Q: The target is a putative nickel-responsive regulator from Archaea.

Target sequence: MRKFAVEQMVKITRVSLTLPQELLDELDRSLKAQNYSNRSEAIRDALRDFLASYKWRHELKGEIIGVMVLVYEHDVRGLTDTLIDIQHSSRGIMSTVQHVHIDAKNCLETSVVRGSAGEICKLVDRLGALRGVKQAKLVVVK

Starting minibinder: SEEEEEENIIIAAQILLVIELMTEKRKVRRIVEDVLKAEYTLEELVEAYKEAKDILEKEEPQVLKQAKQLIVNLAKEYGDNPFIQSIANSQ

Predicted complex (target, then binder):
Amino acid sequence: MRKFAVEQMVKITRVSLTLPQELLDELDRSLKAQNYSNRSEAIRDALRDFLASYKWRHELKGEIIGVMVLVYEHDVRGLTDTLIDIQHSSRGIMSTVQHVHIDAKNCLETSVVRGSAGEICKLVDRLGALRGVKQAKLVVVK
Amino acid sequence: SEEEEEENIIIAAQILLVIELMTEKRKVRRIVEDVLKAEYTLEELVEAYKEAKDILEKEEPQVLKQAKQLIVNLAKEYGDNPFIQSIANSQ
């Protein structure tokens, strides 16, 4: 069962947002496959997962060992150079980078991370925020 | 030893996480999500991989092919580690 912060009996707020068309098309196709009634239900679940993962990472303390996986579009301008720069500055905590070719557009990379929880959380947050990075996921081993 | 088990868990987690992110099959994703969200042992990770592999062979052979390539790469990276060598040889 997911651990979300239980909001008290709160009002629903309307928001407007913009999404790349390809992402929206993917969402719409997945609604049937995942048995969601509408976009709002799927987006709420995705947001809850994001916030839960973010909160969990920022509560980690001490030295940890983990596995990080990154999914990104390799042709985004400047992304590869930025990834190289970040990896270079993170050599103290990041190792064992493996590339898996997903398709013509997307690359997947796995990494082992060892070090302080604070540094690793900053790394995951930086990578996840980059334009062209579709996912950045961390699993703590120890 | 604890260091060997830790290394084996790291190897297994990489394989499972890659499968989780690549698969379009909800039942495969569920298998991986469930094991990675629990307190897991190496044995539990291996059983999850075997269960996922059986489904992938039938329904997403391309995903399994890429997972097998990752296994080959990990076998090179981790060298003499008996766990990854056993997995690589049993394909």

A: All structures and binding effects here are computed predictions, not measurements.

Q: L70V: good idea or bad idea for binding?

A: Neither, really; predicted binding holds steady. Leu70, on binder helix 4, rests against target Gln98 and Val100, which the shorter valine hardly reaches. New contacts elsewhere, including a salt bridge from binder Arg26 to target Asp45, may compensate. The starting design remains the current lead.

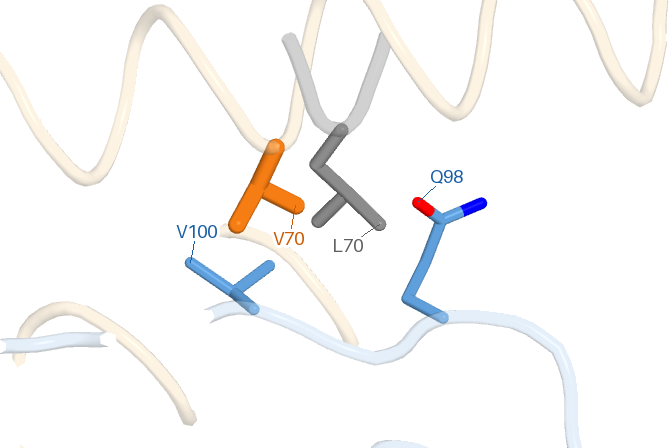
L70V beside target Gln98 and Val100, with the old side chain gray, the new one orange and target residues blue. The close-ups each come from a single predicted structure, whose polar contacts are dashed; the text goes by what most predictions agree on, which may be fewer bonds.

Q: Does I9Y/R26L bind more tightly than the current lead?

A: No, modelled binding is essentially unchanged. On binder helix 1, tyrosine meets target Val141 as Ile9 did. On helix 2, both arginine and leucine only graze target Gln34. Neither mutation is kept.

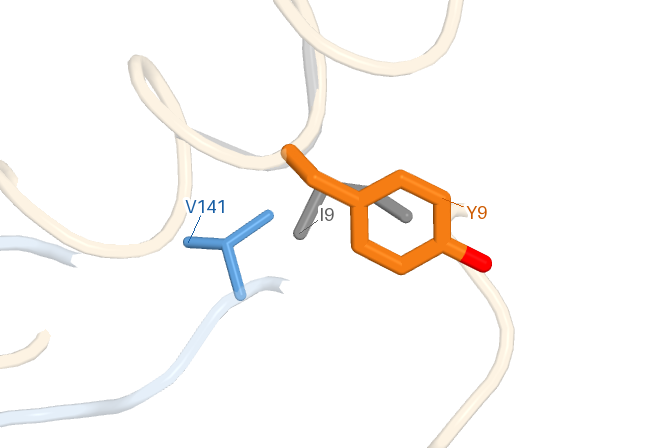
I9Y beside target Val141.

Q: What is the expected outcome of Q14F/L70I?

A: Binding is likely to be severely impaired. Binder Gln14 touched target Val67 and hydrogen-bonded to Thr110, while binder Leu70 met target Gln98 and Val100. The mutant cannot be placed reliably on the target and is dropped. This pair alone cannot show which mutation is responsible.

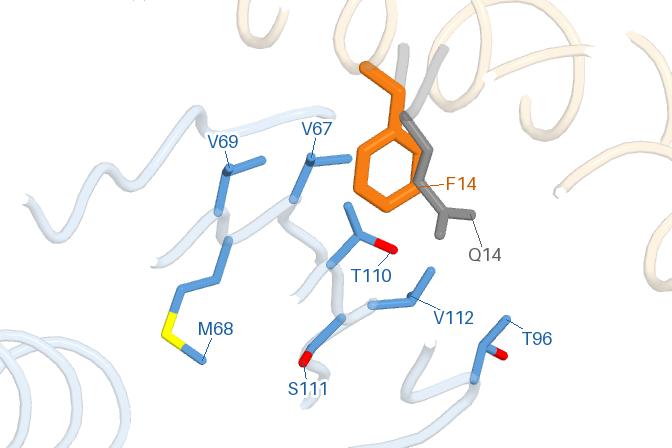
Q14F near target Val67, Thr110 and Val112.

Q: Categorise Q14F alone: affinity-enhancing, affinity-reducing or affinity-neutral.

A: Strongly affinity-reducing, by prediction. Again no dependable binding arrangement emerges, so Q14F is enough to do the damage. The rigid ring probably cannot fit where glutamine lay against target Val67 and Thr110. The binder keeps Gln14.

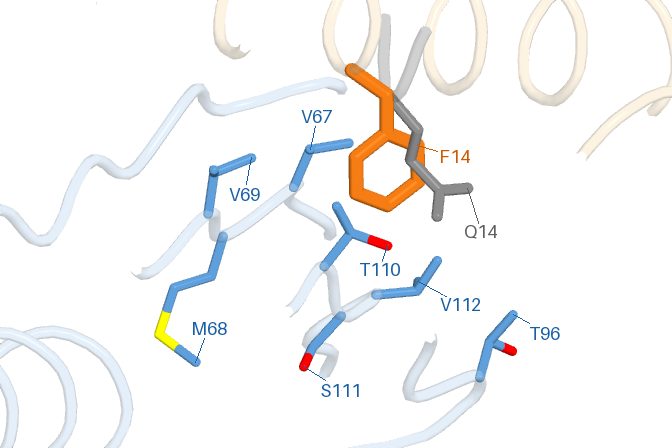
Q14F among target Val67, Val69 and Thr110.

Q: Is E77H a good idea?

A: Good idea: predicted affinity rises, making this the current lead. Histidine on helix 4 leans on target Thr96 just as glutamate did, so that contact does not explain the gain. It may come from new packing nearby, of binder Gln66 on target Ile102 and binder Leu70 on target Thr110.

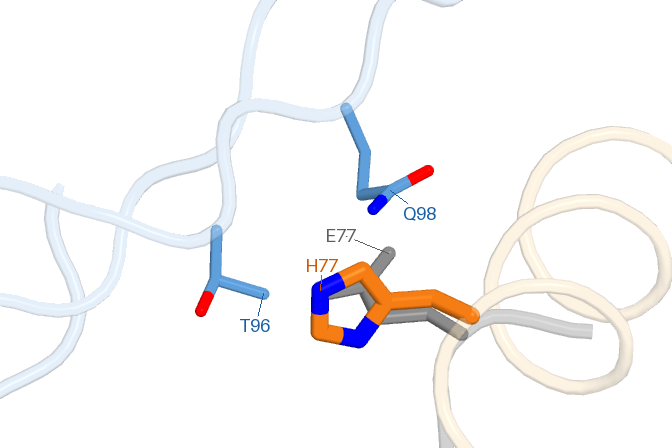
E77H beside target Thr96 and Gln98.

Q: Does M22Y bind more tightly than that?

A: No; computed binding is weaker. Binder Met22, on helix 1, touches target Leu108, and tyrosine reaches Ile102 as well. The extra contact brings no benefit, perhaps because flexible methionine suits this nonpolar patch better than a stiff ring with a hydroxyl. Methionine stays.

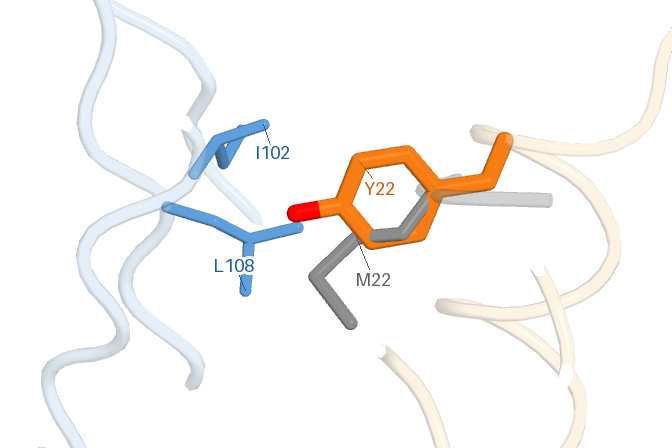
M22Y beside target Ile102 and Leu108.

Q: What should we expect from L36M/L74M?

A: Likely impaired binding, so both leucines stay. The methionines preserve the contacts of binder position 36 with target Val139 and position 74 with target Gln98, but binder Leu70 loses target Thr110. Greater flexibility may carry a cost, though neither mutation can be singled out.

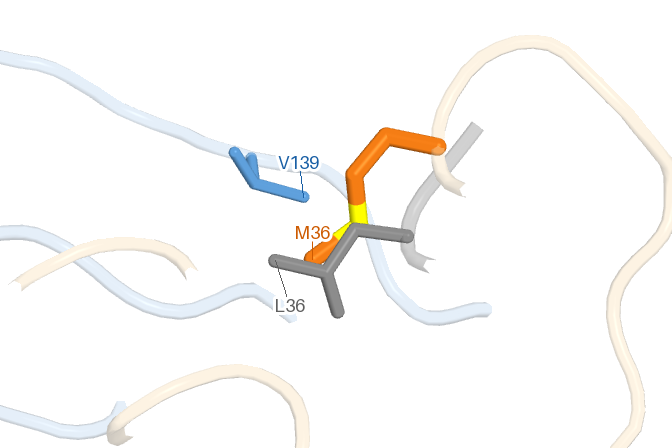
L36M beside target Val139.

Q: How would you categorise E20A/M22Y?

A: Affinity-reducing in the model, and not kept. Alanine removes the salt bridge from binder Glu20 to target Lys137, while tyrosine again spans target Ile102 and Leu108. Binder Leu17 also loses target Lys137, and binder Tyr78 loses target Thr96. Since M22Y was unfavorable alone, the share due to E20A is unclear.

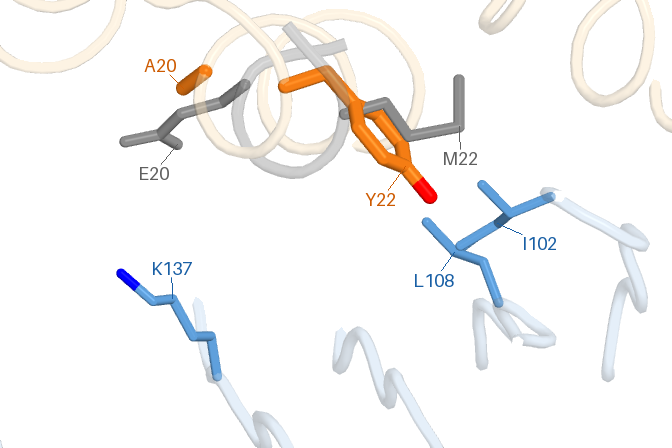
E20A/M22Y with target Ile102, Leu108 and Lys137.

Q: Q66L: good idea or bad?

A: Good idea; modelled affinity goes up. Binder Gln66, on helix 4, touched target Ile102 and hydrogen-bonded to its backbone. Leucine gives up the bond but keeps the packing, suggesting that nonpolar contact matters more here. Binder Met22 also gains target Ile102, and binder Gln69 gains target Val100. The current lead becomes Q66L/E77H.

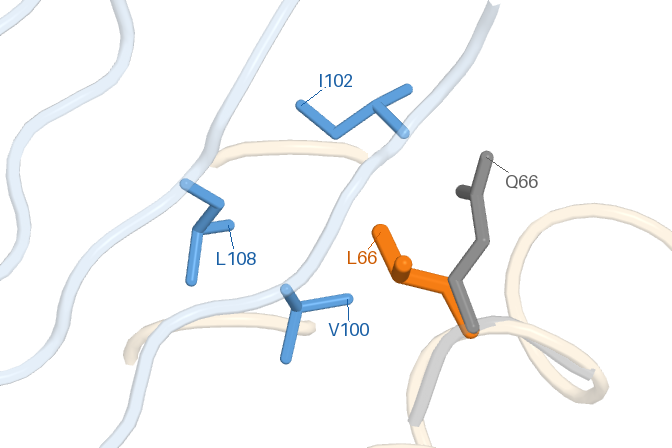
Q66L near target Val100, Ile102 and Leu108, with the old binder laid onto the new pose.

Q: Does L66N tighten binding?

A: No; it is predicted to weaken it. Shorter, polar asparagine only brushes target Val100, His101 and Ile102, apparently failing to cover Ile102 as leucine did. Helix 2 contacts also vanish, including a salt bridge from binder Arg26 to target Glu41. Leucine stays.

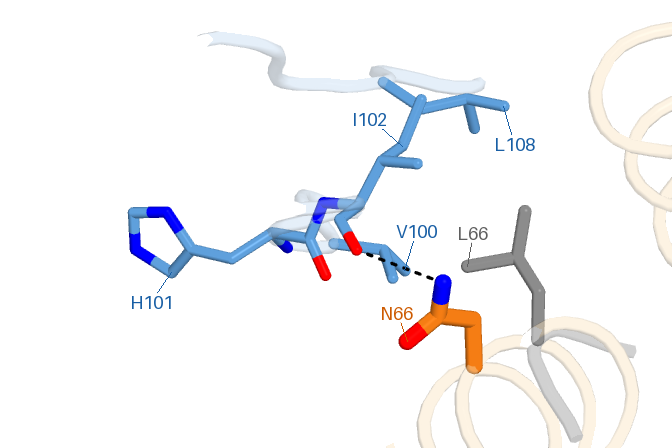
L66N beside target Val100, His101 and Ile102.

Q: How is R29L expected to compare with the current lead?

A: Likely comparable, so it is not carried forward. Binder Arg29 hydrogen-bonded to target Gln34, whereas leucine finds no lasting partner. Binder Arg26 also loses target Tyr36 and Glu41, while binder His77 gains target Gln98. Those helix 2 contacts seem dispensable.

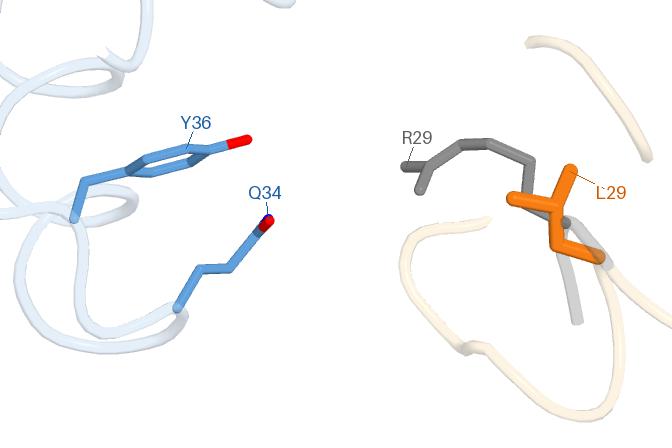
R29L near target Gln34 and Tyr36.

Q: Which category fits V18A/K37Y?

A: Affinity-enhancing, by prediction, and both mutations join the current lead. Binder Lys37, on helix 2, had no stable partner, but tyrosine lies against target Ala52 and Val139. On helix 1, alanine keeps valine's contact with target Leu108 and gives up Val69. Binder Asp34 gains a salt bridge to target Arg48, though binder Arg29 and Gln69 lose contacts. The ring covering nonpolar surface is a plausible cause, but neither mutation appears alone.

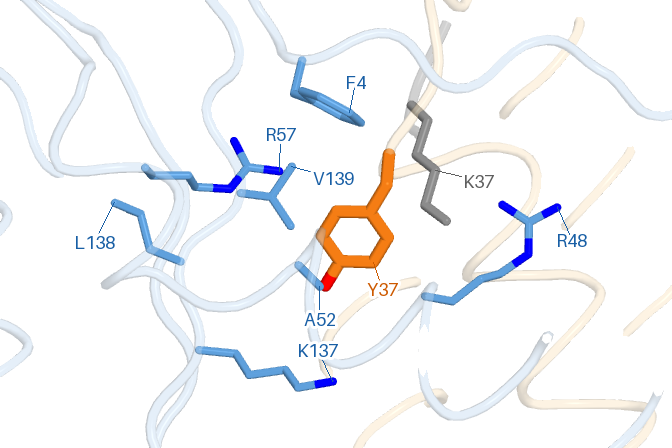
K37Y among target Arg48, Ala52 and Val139.

Q: Is R26M/L66Y good or bad for binding?

A: Neither; computed binding holds level. Methionine abandons binder Arg26's hydrogen bonds to the backbone of target Gln34 and Asn35, and its contact with Tyr36. Tyrosine still covers target Ile102 and adds a hydrogen bond to its backbone. The effects may cancel or both be small, and the current lead stands.

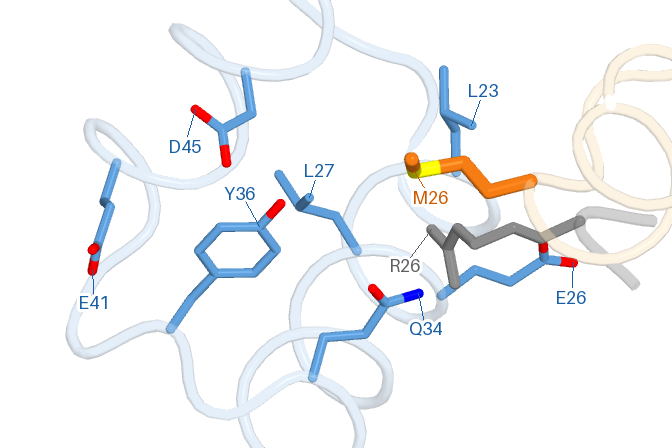
R26M near target Gln34, Tyr36 and Glu41.

Q: Does the A38L design bind more tightly?

A: No, predicted binding is much the same. Binder Ala38 sits in a loop and only skims target Lys3. Leucine makes no persistent contact, so its added bulk seems to go unused. Alanine stays.

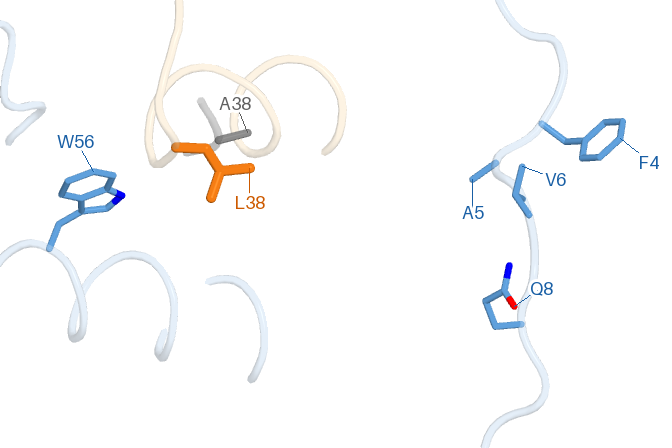
A38L near target Phe4, Val6 and Trp56.

Q: Report the expected outcome of L21F.

A: Likely greatly impaired binding. Binder Leu21, on helix 1, nestles among target Val69, Val71, Gln135 and Lys137. Phenylalanine meets the same residues, but binder Ala13, Leu17 and Met22 each lose a contact, even as binder Tyr37 gains target Lys137. The ring may be nudging helix 1 out of its seat. Leucine is retained.

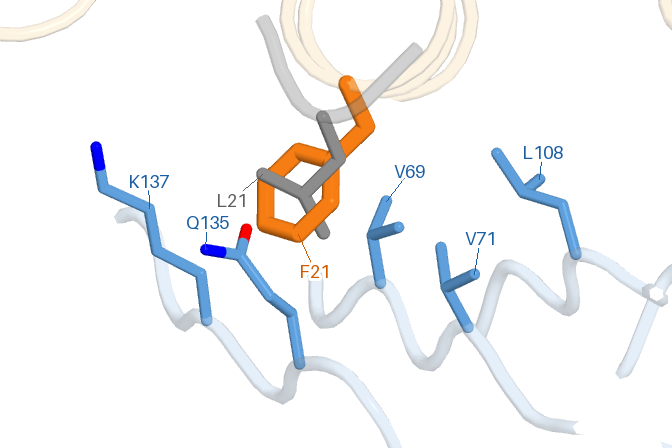
L21F among target Val69, Val71, Gln135 and Lys137.

Q: Is I10V enhancing, reducing or neutral?

A: Affinity-neutral in the model. Binder Ile10 touches target Val67, Val112 and Val141. Valine loses Val67 but holds the others, so a smaller branched side chain seems sufficient. The current lead is unchanged.

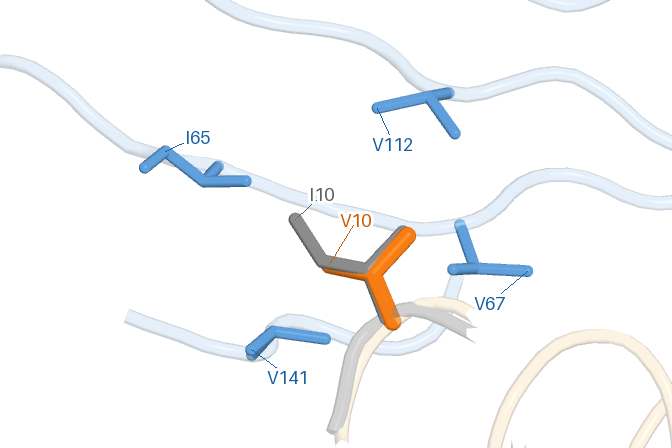
I10V among target Val67, Val112 and Val141.

Q: Q14M: good idea or bad idea?

A: Neither, really; expected binding stays level. Methionine loses glutamine's hydrogen bond to target Thr110, yet still lies against Val67 and Thr110 and adds Val97. Set beside Q14F, this suggests that a slim, flexible shape matters more than the bond. Glutamine remains.

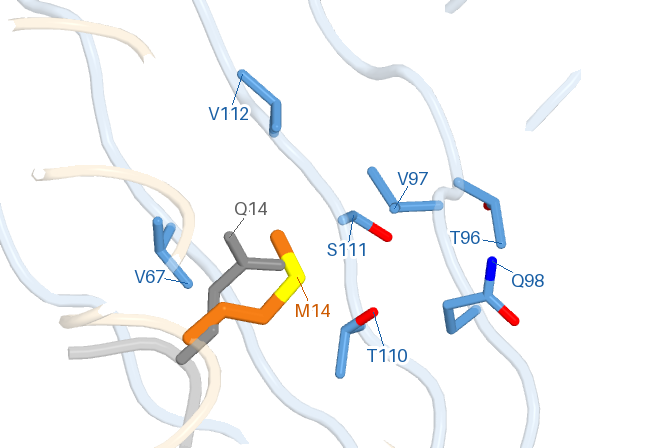
Q14M beside target Val67, Val97 and Thr110.

Q: Does A13V bind more tightly than the current lead?

A: No, modelled binding hardly moves. Binder Ala13 touches target Val67, and valine reaches Val139 too. There appears to be room for it but little reward, so it is not kept.

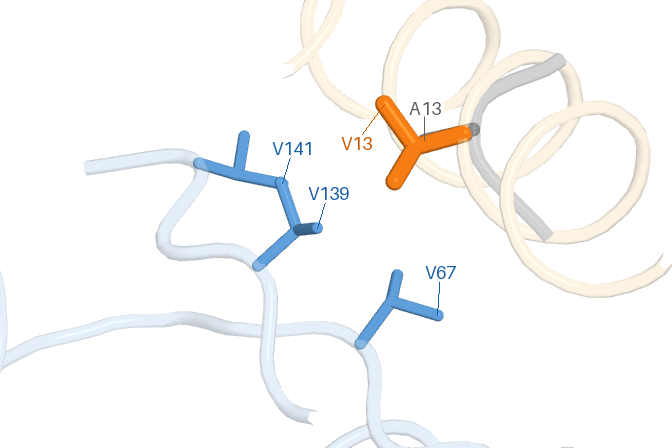
A13V beside target Val67, Val139 and Val141.

Q: What is the outlook for D34E/H77S?

A: Likely comparable binding, and neither mutation is adopted. Binder Asp34 forms salt bridges with target Arg44 and Arg48, which the longer glutamate fails to hold. Serine hydrogen-bonds to target Gln98, which binder His77 only grazes in the current lead. Loss and gain may offset each other.

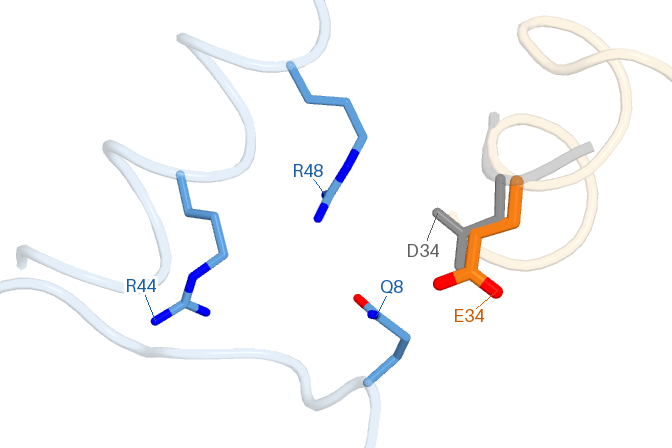
D34E near target Arg44 and Arg48.

Q: Which design is best overall?

A: V18A/K37Y/Q66L/E77H. It is predicted to bind far better than the start, with a confidently modelled interface.

Its sequence: SEEEEEENIIIAAQILLAIELMTEKRKVRRIVEDVLYAEYTLEELVEAYKEAKDILEKEEPQVLKLAKQLIVNLAKHYGDNPFIQSIANSQ

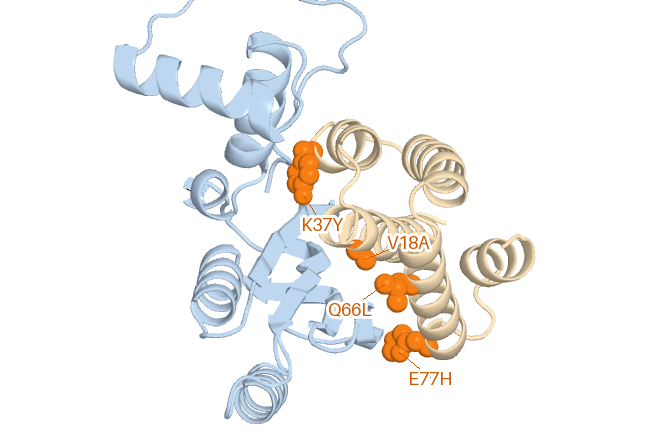
The final complex, with the target pale blue, the binder pale orange and the V18A/K37Y/Q66L/E77H side chains as orange spheres.

Q: What does this target want from a binder?

A: The predictions favor well-fitted, mostly nonpolar side chains against its strands. On binder helix 1, Ile10, Leu17, Leu21 and Met22 cover target Val67, Val69, Leu108, Val139 and their neighbours, while position 14 suits slender glutamine or methionine. Binder Glu6 pairs with target Arg114 and Lys142, and binder Glu20 with target Lys137, though no design isolates the value of these salt bridges.

On helix 4, they favor leucine over glutamine or asparagine at position 66, facing target Ile102, and histidine over glutamate at 77. On helix 2, they favor Tyr37 against target Ala52 and Val139, at least alongside binder Ala18. The polar contacts of binder positions 26, 29 and 34 look more replaceable.

They argue against phenylalanine at binder positions 14 and 21 above all, and also against tyrosine at 22 and paired methionines at 36 and 74. Aromatic rings seem acceptable at 9, 37 and 66, but crowding the stretch of helix 1 from 14 to 22 is expected to cost binding.